Nanobody design against an integrase from Pseudomonadota

The target, a Pseudomonadota integrase or possibly one domain of it: MNIEILLKRSVPGAKKTVEDHIARGQRIAEAIQKNFNISEPWQWQAKHLRWMLQGWANKFSLATQKDYWRTARVLASALDHWPDWEPYLRGQWSPHGVGGRPAKLARGRTDKSKD

The starting nanobody, numbered sequentially rather than by an antibody scheme: QVQLVESGGGLVQAGGSLRLSCAASESLSSMKNMGWFRQAPGPEREFVATIILRSGSTYYRNSVKGRFTISRDNAKNTVYLQMNNMKPEDTAVYYCAAVARPDGNSVDPPLYWGQGTQVTVSS

A model of the two together, with the target as the first chain:
């Protein structure tokens, strides 16, 4: 499944904003493919996007990390994952801040072992 | 557990058409998305088409876009793949797949696969 096809229909906004999400989304997909050998966004799990934000994107500035979080949001929304994944994808790059407990975020806020 | 049953595979001449069906054992409202993958001899399964059930959005592998159409019938808990203008390169075992809504202690959706149905396109 092509990132451009996924995001062109699902991301509202100005043409430049959509193009920026497509470009970052392609880099995210390449990073996940290299690290997990998963080539299809359809197969992603929350842990792959968490790894992208906490690990792969950690080399960038905080402003850039926030941009990648926004792109992760639109990708997860397009695949109908965002409500389930959002608490797990929190961190220094997000408005809510604290890095969430994965799998148990409905109950996982009691475990702050991340960061 | 969700069970997925494919049907409608078979032999078709190049340029012909087939329609695949994937019947789910649960309501499509319990799924996030459903799709079709295929596997020719050798490599891993490749993506063909998917539908996001909440929005109705559809996505296709570039090589099938314009020839294949994914659709659904909520009343029958069934997703379809209409395959037109078929080519020998479309020969594969076609698998239905579903990503279900999580209902437990995990944020990750369960992934289910059908048994596969053979599609053969002769020249």
């Amino acid at each position: 499944m092509n990132i451009e096809i996924l995001l062109k229909r699902s991301v509202p906004g100005a043409k430049k904003t959509v193009e920026d999400h497509i470009a970052r989304g392609q880099r995210i997909a390449e990073a996940i493919q290299k690290n997990f050998n998963i080539s299809e966004p359809w197969q992603w799990q929350a842990k792959h996007l968490r790894w992208m934000l906490q690990g792969w994107a950690n080399k960038f500035s905080l402003a850039t990390q926030k941009d990648y979080w926004r792109t992760a949001r639109v990708l997860a929304s397009a695949l109908d994952h965002w409500p389930d994944w959002e608490p797990y994808l929190r961190g220094q790059w997000s408005p809510h801040g604290v890095g969430g407990r994965p799998a148990k975020l409905a109950r996982g806020r009691t475990d702050k072992s991340k960061d | 557990q969700v069970q997925l049953v494919e049907s409608g595979g078979g032999l078709v001449q190049a340029g012909g058409s087939l329609r695949l069906s994937c019947a789910a054992s649960e309501s499509l409202s319990s799924m996030k998305n459903m799709g079709w993958f295929r596997q020719a001899p050798g490599p891993e399964r490749e993506f063909v088409a998917t539908i996001i059930l909440r929005s109705g959005s559809t996505y296709y592998r570039n090589s099938v876009k314009g020839r294949f159409t994914i659709s659904r019938d909520n009343a029958k808990n069934t997703v379809y793949l209409q395959m037109n203008n078929m080519k020998p390169e479309d020969t594969a075992v076609y698998y239905c797949a579903a990503v279900a809504r999580p209902d437990g202690n995990s944020v990750d959706p369960p992934l289910y696969w059908g048994q596969g149905t053979q599609v053969t396109v002769s020249s």

Every structure and binding effect here is a computational prediction, and none comes from experiment.

1. We begin in the binder's CDR3 with R101H, which is predicted to bind worse than the starting design. R101 forms a salt bridge with the target's D80, whereas H101 finds no lasting partner. Histidine is shorter and mostly uncharged, so it probably cannot replace arginine against that carboxylate. The starting design remains the running best.

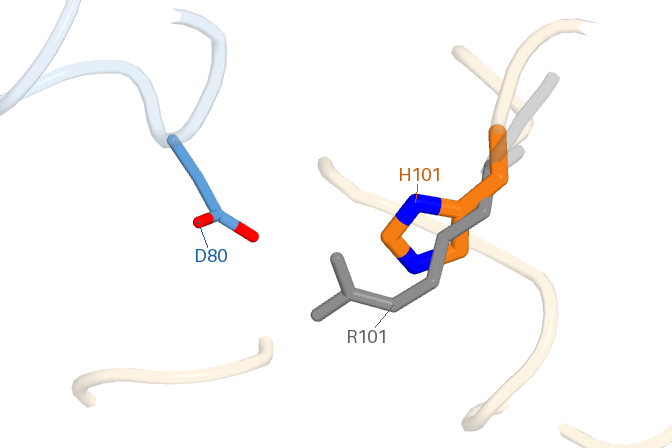
R101H beside the target's D80, with the old side chain in gray, the new one in orange and target residues in blue. These views use one predicted model apiece and draw its polar contacts as dashes; the discussion ignores those that don't recur across predictions.

2. Next is D108F, also in CDR3, and the result is a large predicted loss. D108 rests against the target's Q45 and hydrogen bonds to the backbone of target A46. The mutant cannot be placed reliably, so we have no new contacts to read. A bulky, nonpolar ring may simply be a poor match for this polar spot.

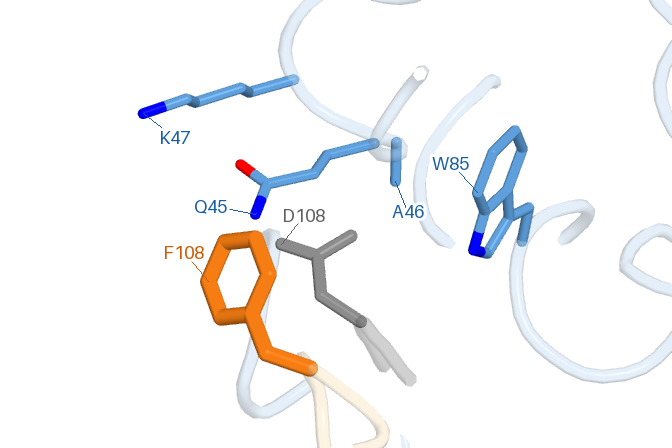
D108F laid onto the earlier design's pose, near target residues Q45, A46, K47 and W85.

3. Combining A98K and D108W in CDR3 gives what is expected to be a much weaker binder. Before the swaps, A98 only grazes the target's W42, and D108 engages target Q45 and A46. Afterwards, the binding geometry is uncertain. A large aromatic at 108 echoes the previous mutant, but the long, charged lysine could also be responsible.

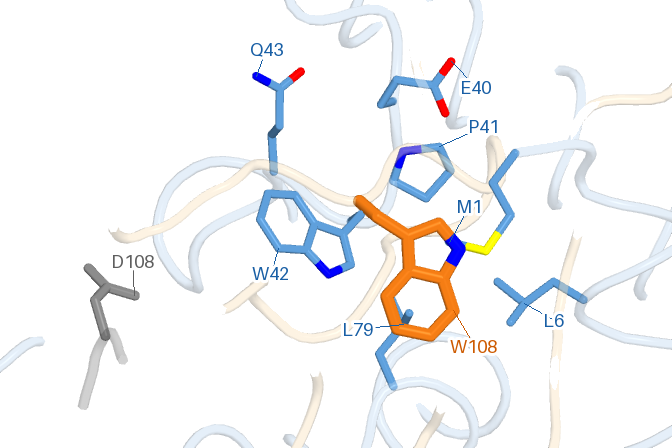
D108W laid onto the earlier design's pose, with target residues including E40, W42, Q43 and L79.

4. The mutant with Y59L in CDR2 and A98E in CDR3 underperforms by a wide margin in silico. Y59 normally lies against the target's helical I5 and L6, and A98 sits at the edge of target W42. Again, no trustworthy arrangement emerges. Leucine may cover the hydrophobic patch less well, or a charge at 98 may be disruptive; we cannot separate the two.

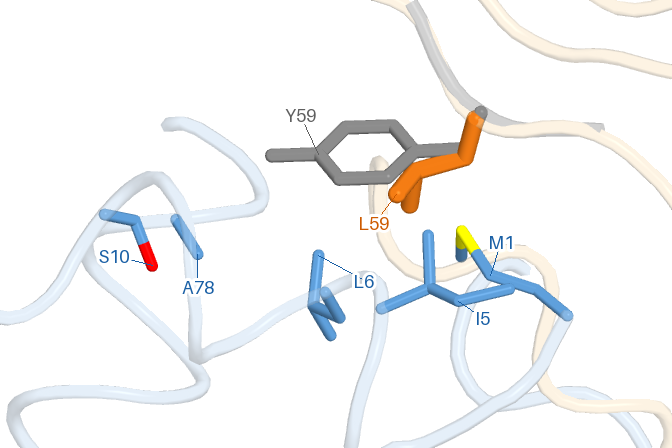
Y59L laid onto the earlier design's pose, near target residues M1, I5 and L6.

5. Now we turn to CDR1, where N33L is predicted to bind better. N33 touches the target's W42 and hydrogen bonds to it. Leucine gives up that bond but contacts both W42 and target L79, while the binder's P109 gains contact with target W85. This suggests that a nonpolar fit between tryptophan and leucine is worth more than the hydrogen bond. We carry N33L forward as the running best.

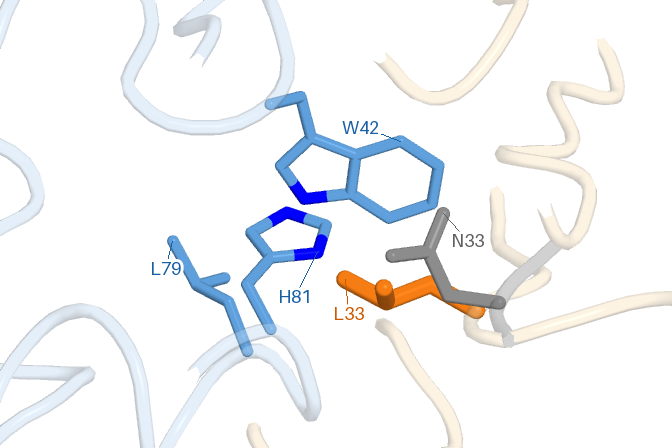
N33L among the target's W42, L79 and H81.

6. On that background, R101F in CDR3 brings a predicted loss. The salt bridge to the target's D80 gives way to a glancing contact from the ring. The binder's R54 also loses its packing against D80, and its V107 leaves target D84 and Y88. Neither histidine nor phenylalanine has matched arginine, which points to the value of a long, positive side chain here.

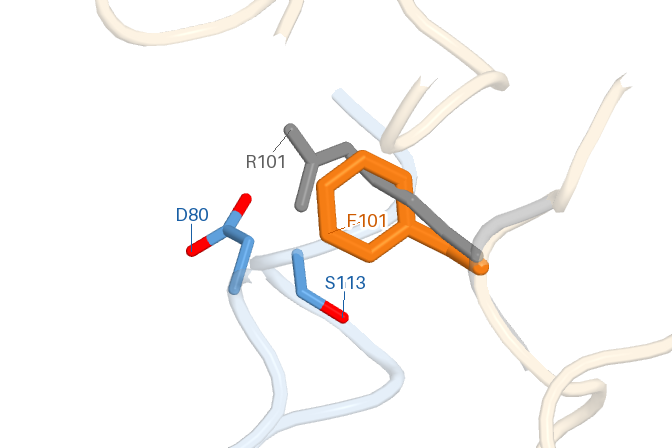
R101F near the target's D80 and S113, with the old binder laid onto the new pose.

7. With D108N in CDR3, predicted binding is essentially unchanged. Asparagine stays against the target's Q45 and hydrogen bonds to it, in place of aspartate's bond to the target A46 backbone. Next door, the binder's V107 trades target D84 and W85 for A46, including a bond between their backbones. Small size and polarity seem to matter more at 108 than charge. The running best keeps D108.

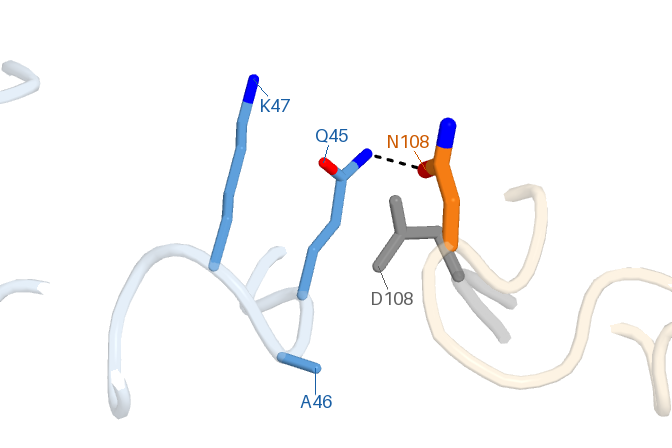
D108N beside the target's Q45, A46 and K47.

8. Pairing L33F in CDR1 with P102R in CDR3 makes no appreciable difference in silico. F33 keeps the target's W42 but exchanges L79 for H81, and R102 lacks even proline's faint contact with target D84. The binder's framework F47 gains target E40 and W42, while its F37 and A97 lose W42 and its R54 loses packing against D80. These shifts may cancel out, and neither swap is kept.

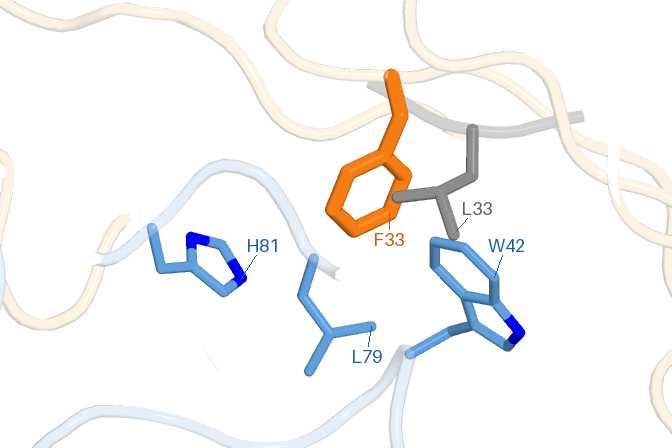
L33F among the target's W42, L79 and H81.

9. R54D in CDR2, together with A97T in CDR3, is predicted to destabilize the complex severely. R54 lies along the target's D80 and forms a salt bridge with it, while A97 touches target W42. The mutant's position on the target is unresolved. Repulsion between D54 and D80 is a plausible cause, though threonine beside the tryptophan may contribute.

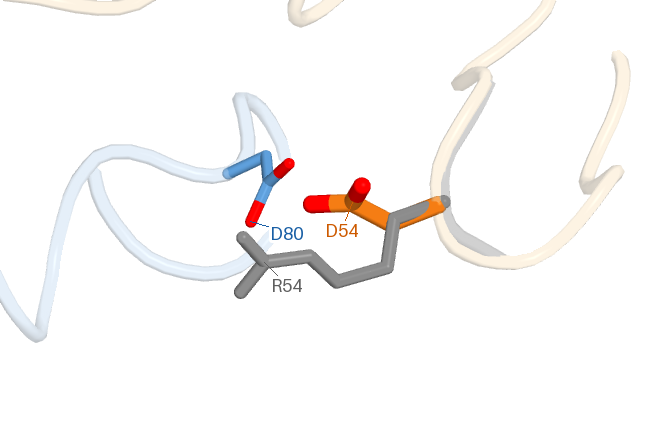
R54D laid onto the earlier design's pose, next to the target's D80.

10. The CDR3 swap N105D yields a predicted gain. Neither asparagine nor aspartate holds a persistent contact with the target, and the only change elsewhere is that the binder's V107 lets go of target Y88. The contacts do not explain this result, although the added negative charge might act at longer range or alter the loop's shape. N105D joins N33L in the running best.

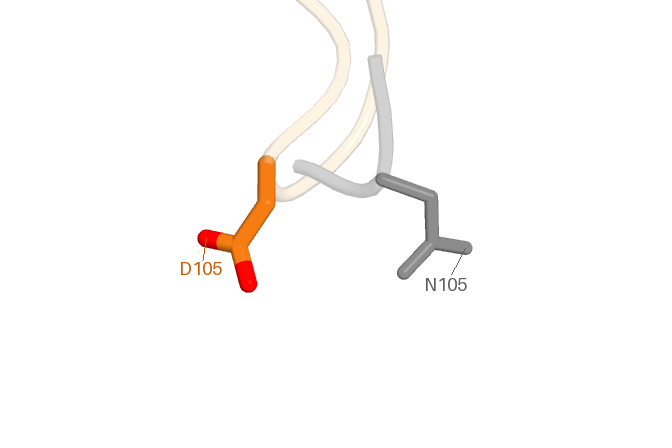
N105D, with no target residue close enough to be drawn.

11. With L33I in CDR1 and A97I in CDR3, we get what is expected to be a weaker binder. I33 retains the target's L79, but positions 33, 97 and 99 of the binder all lose target W42. The binder's F47 moves from target M1 to I5 and W42, and its I52 gains D80. Branching close to the backbone may disturb the fit around the tryptophan, but we cannot single out either isoleucine.

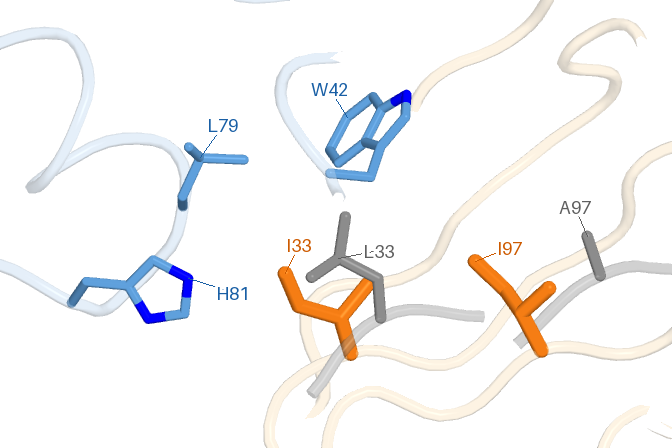
L33I and A97I near the target's W42, L79 and H81.

12. The CDR3 pair D103E and P109S outperforms the running best in silico. Position 103 has no stable target contact before or after. P109 leans on the target's H81 and W85, whereas S109 hydrogen bonds through its backbone to target Q45. The binder's P102 gains target D84, while K32 loses its bond to the D80 backbone and D108 its packing against Q45. Replacing proline frees a backbone NH and loosens the loop, which may help, but the swaps are not tested apart. Both enter the running best.

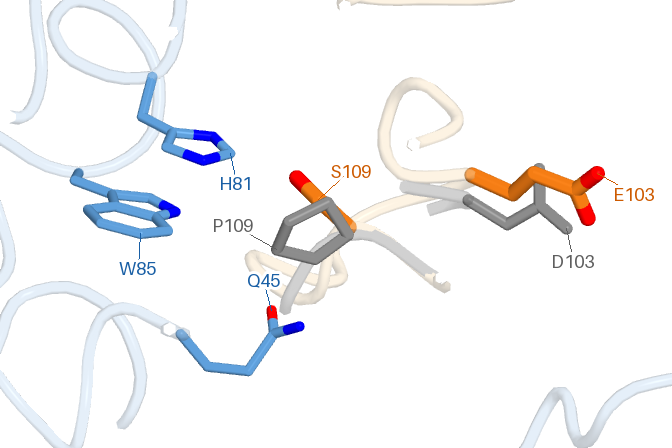
P109S and D103E with the target's Q45, H81 and W85, the old binder laid onto the new pose.

13. Back in CDR1, M34F is predicted to bind worse. Methionine and phenylalanine both just brush the target's W42, so the contacts offer no explanation. This position usually points into a nanobody's core, where a rigid ring might unsettle the support for the loop.

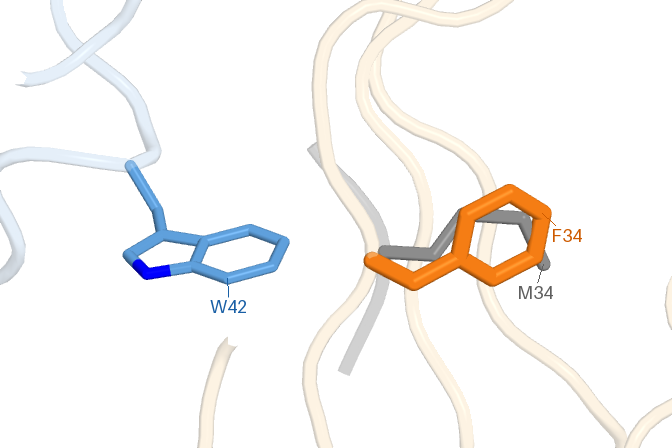
M34F near the target's W42.

14. M34W, at the same position, also underperforms in silico. Like methionine, the tryptophan scarcely reaches the target's W42. The binder's T50 gains contact with target M1 and a hydrogen bond to W42, while its K32 loses packing against target H81. Both aromatics may be too bulky here, so we keep M34.

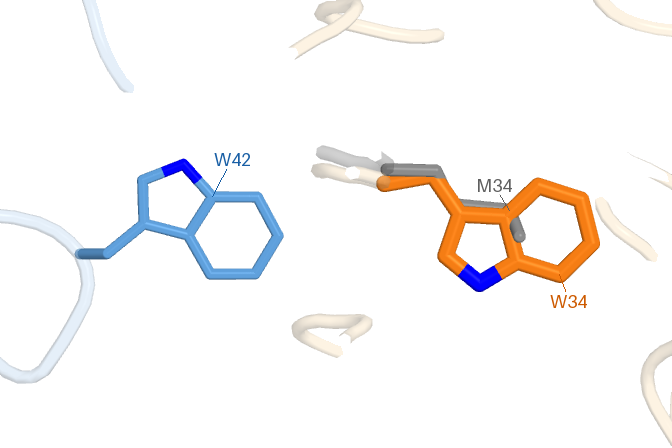
M34W near the target's W42.

15. For A97V in CDR3, the prediction is roughly a tie. Valine touches the target's W42, just as alanine does. The binder's W113 gains W42 and its Y59 gains target M1, but L33 loses both W42 and L79, and T50 loses W42. The extra bulk appears to redistribute the packing without improving it, and alanine stays.

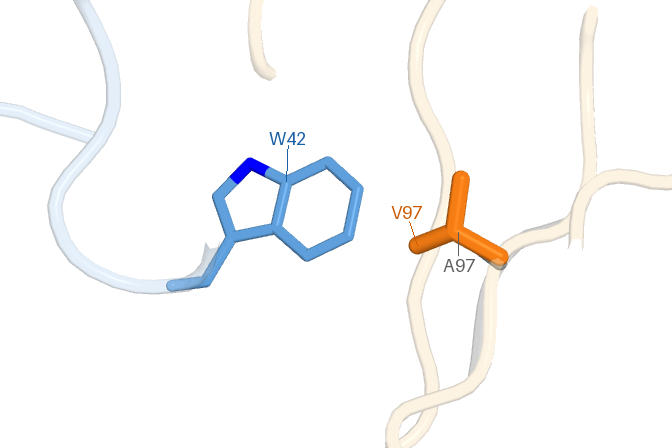
A97V against the target's W42.

16. In CDR2, I52P produces a large predicted loss. Both residues make only marginal contact with the target's A78 and D80, so direct contacts do not account for it. Proline restricts the backbone and removes a hydrogen bond donor, which could distort the loop that presents the binder's R54.

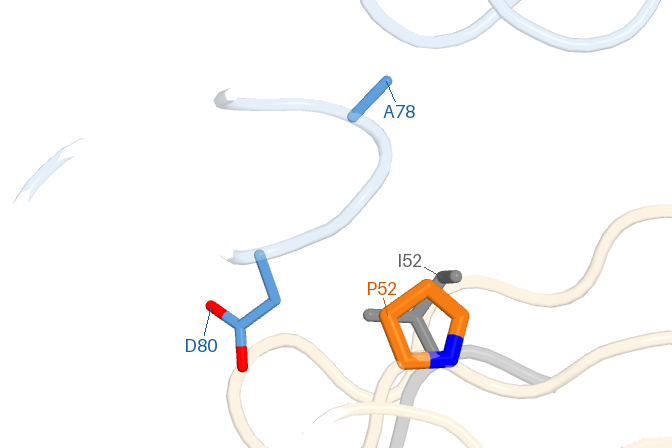
I52P near the target's A78 and D80.

17. The CDR3 swap V107M is predicted to destabilize the complex. V107 hydrogen bonds through its backbone to the target's W85; methionine lacks that bond and instead lies against target A46 and Y88. The longer side chain may pull the loop out of position. The lost bond may not be the whole story, since D108N loses it with no net predicted cost.

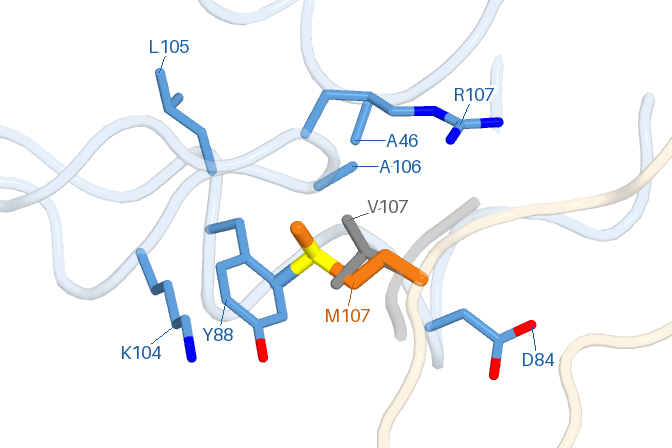
V107M among target residues including A46, D84 and Y88.

18. A98I, in CDR3, is expected to be a weaker binder. Alanine's slight contact with the target's W42 disappears. The binder's I52, Y59 and D105 gain target L79, M1 and K104, respectively, but its L33, F37 and T50 lose L79, E40 and W42. Position 98 probably has little room to spare, which also fits the earlier lysine and glutamate mutants, though those carry other swaps.

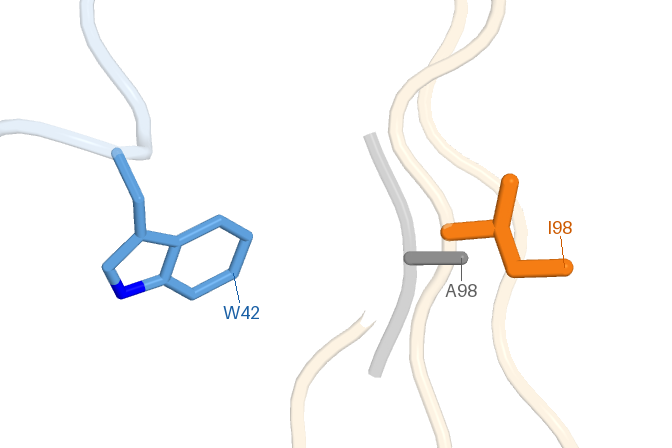
A98I near the target's W42.

The best design overall is the mutant from trial 12, carrying N33L, D103E, N105D and P109S. It is predicted to bind far better than the starting design, and its interface is modelled with confidence.

Its sequence: QVQLVESGGGLVQAGGSLRLSCAASESLSSMKLMGWFRQAPGPEREFVATIILRSGSTYYRNSVKGRFTISRDNAKNTVYLQMNNMKPEDTAVYYCAAVARPEGDSVDSPLYWGQGTQVTVSS

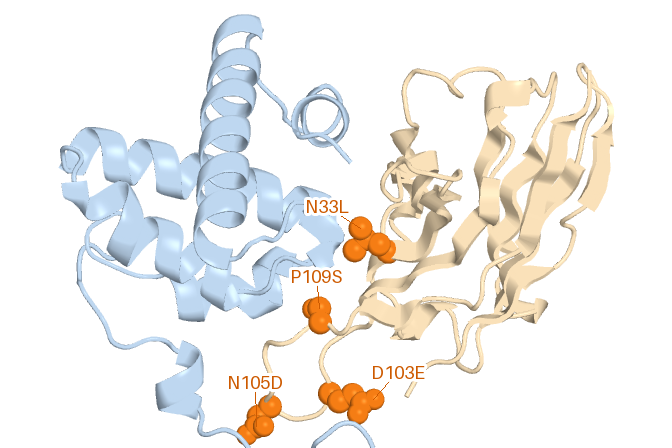
The whole final complex, with the target in pale blue, the binder in pale orange and the side chains that differ from the start as orange spheres.

So what does this target want from a binder? The predictions favor a close, mostly nonpolar fit around its W42, supplied by the binder's L33, F37, T50, A97 and V99. Leucine at 33, which also reaches target L79, is preferred to asparagine, and extra bulk at 97 brings no benefit. The binder's aromatic F47 and Y59 cover a second hydrophobic patch, the target's M1, I5 and L6.

The predictions also favor long, positive side chains facing the target's aspartates: the binder's R54 and R101 at D80, and its K32 at D84, with a hydrogen bond to H81. The evidence is clearest for R101. Further along CDR3, V107 and S109 offer backbone hydrogen bonds to target W85 and Q45. Position 108 suits a small polar residue, and in the final design its aspartate forms a salt bridge with the target's R109. Aspartate is favored at binder position 105, even without a direct contact, while E103 and S109 are supported only as a pair.

Finally, the predictions argue against removing the positive charges that face target D80, and against aromatics at binder positions 34 and 108, bulk at 98, proline at 52 and methionine at 107. Several of these positions hardly touch the target, so residues that may shape the loops deserve as much care as those that make the contacts.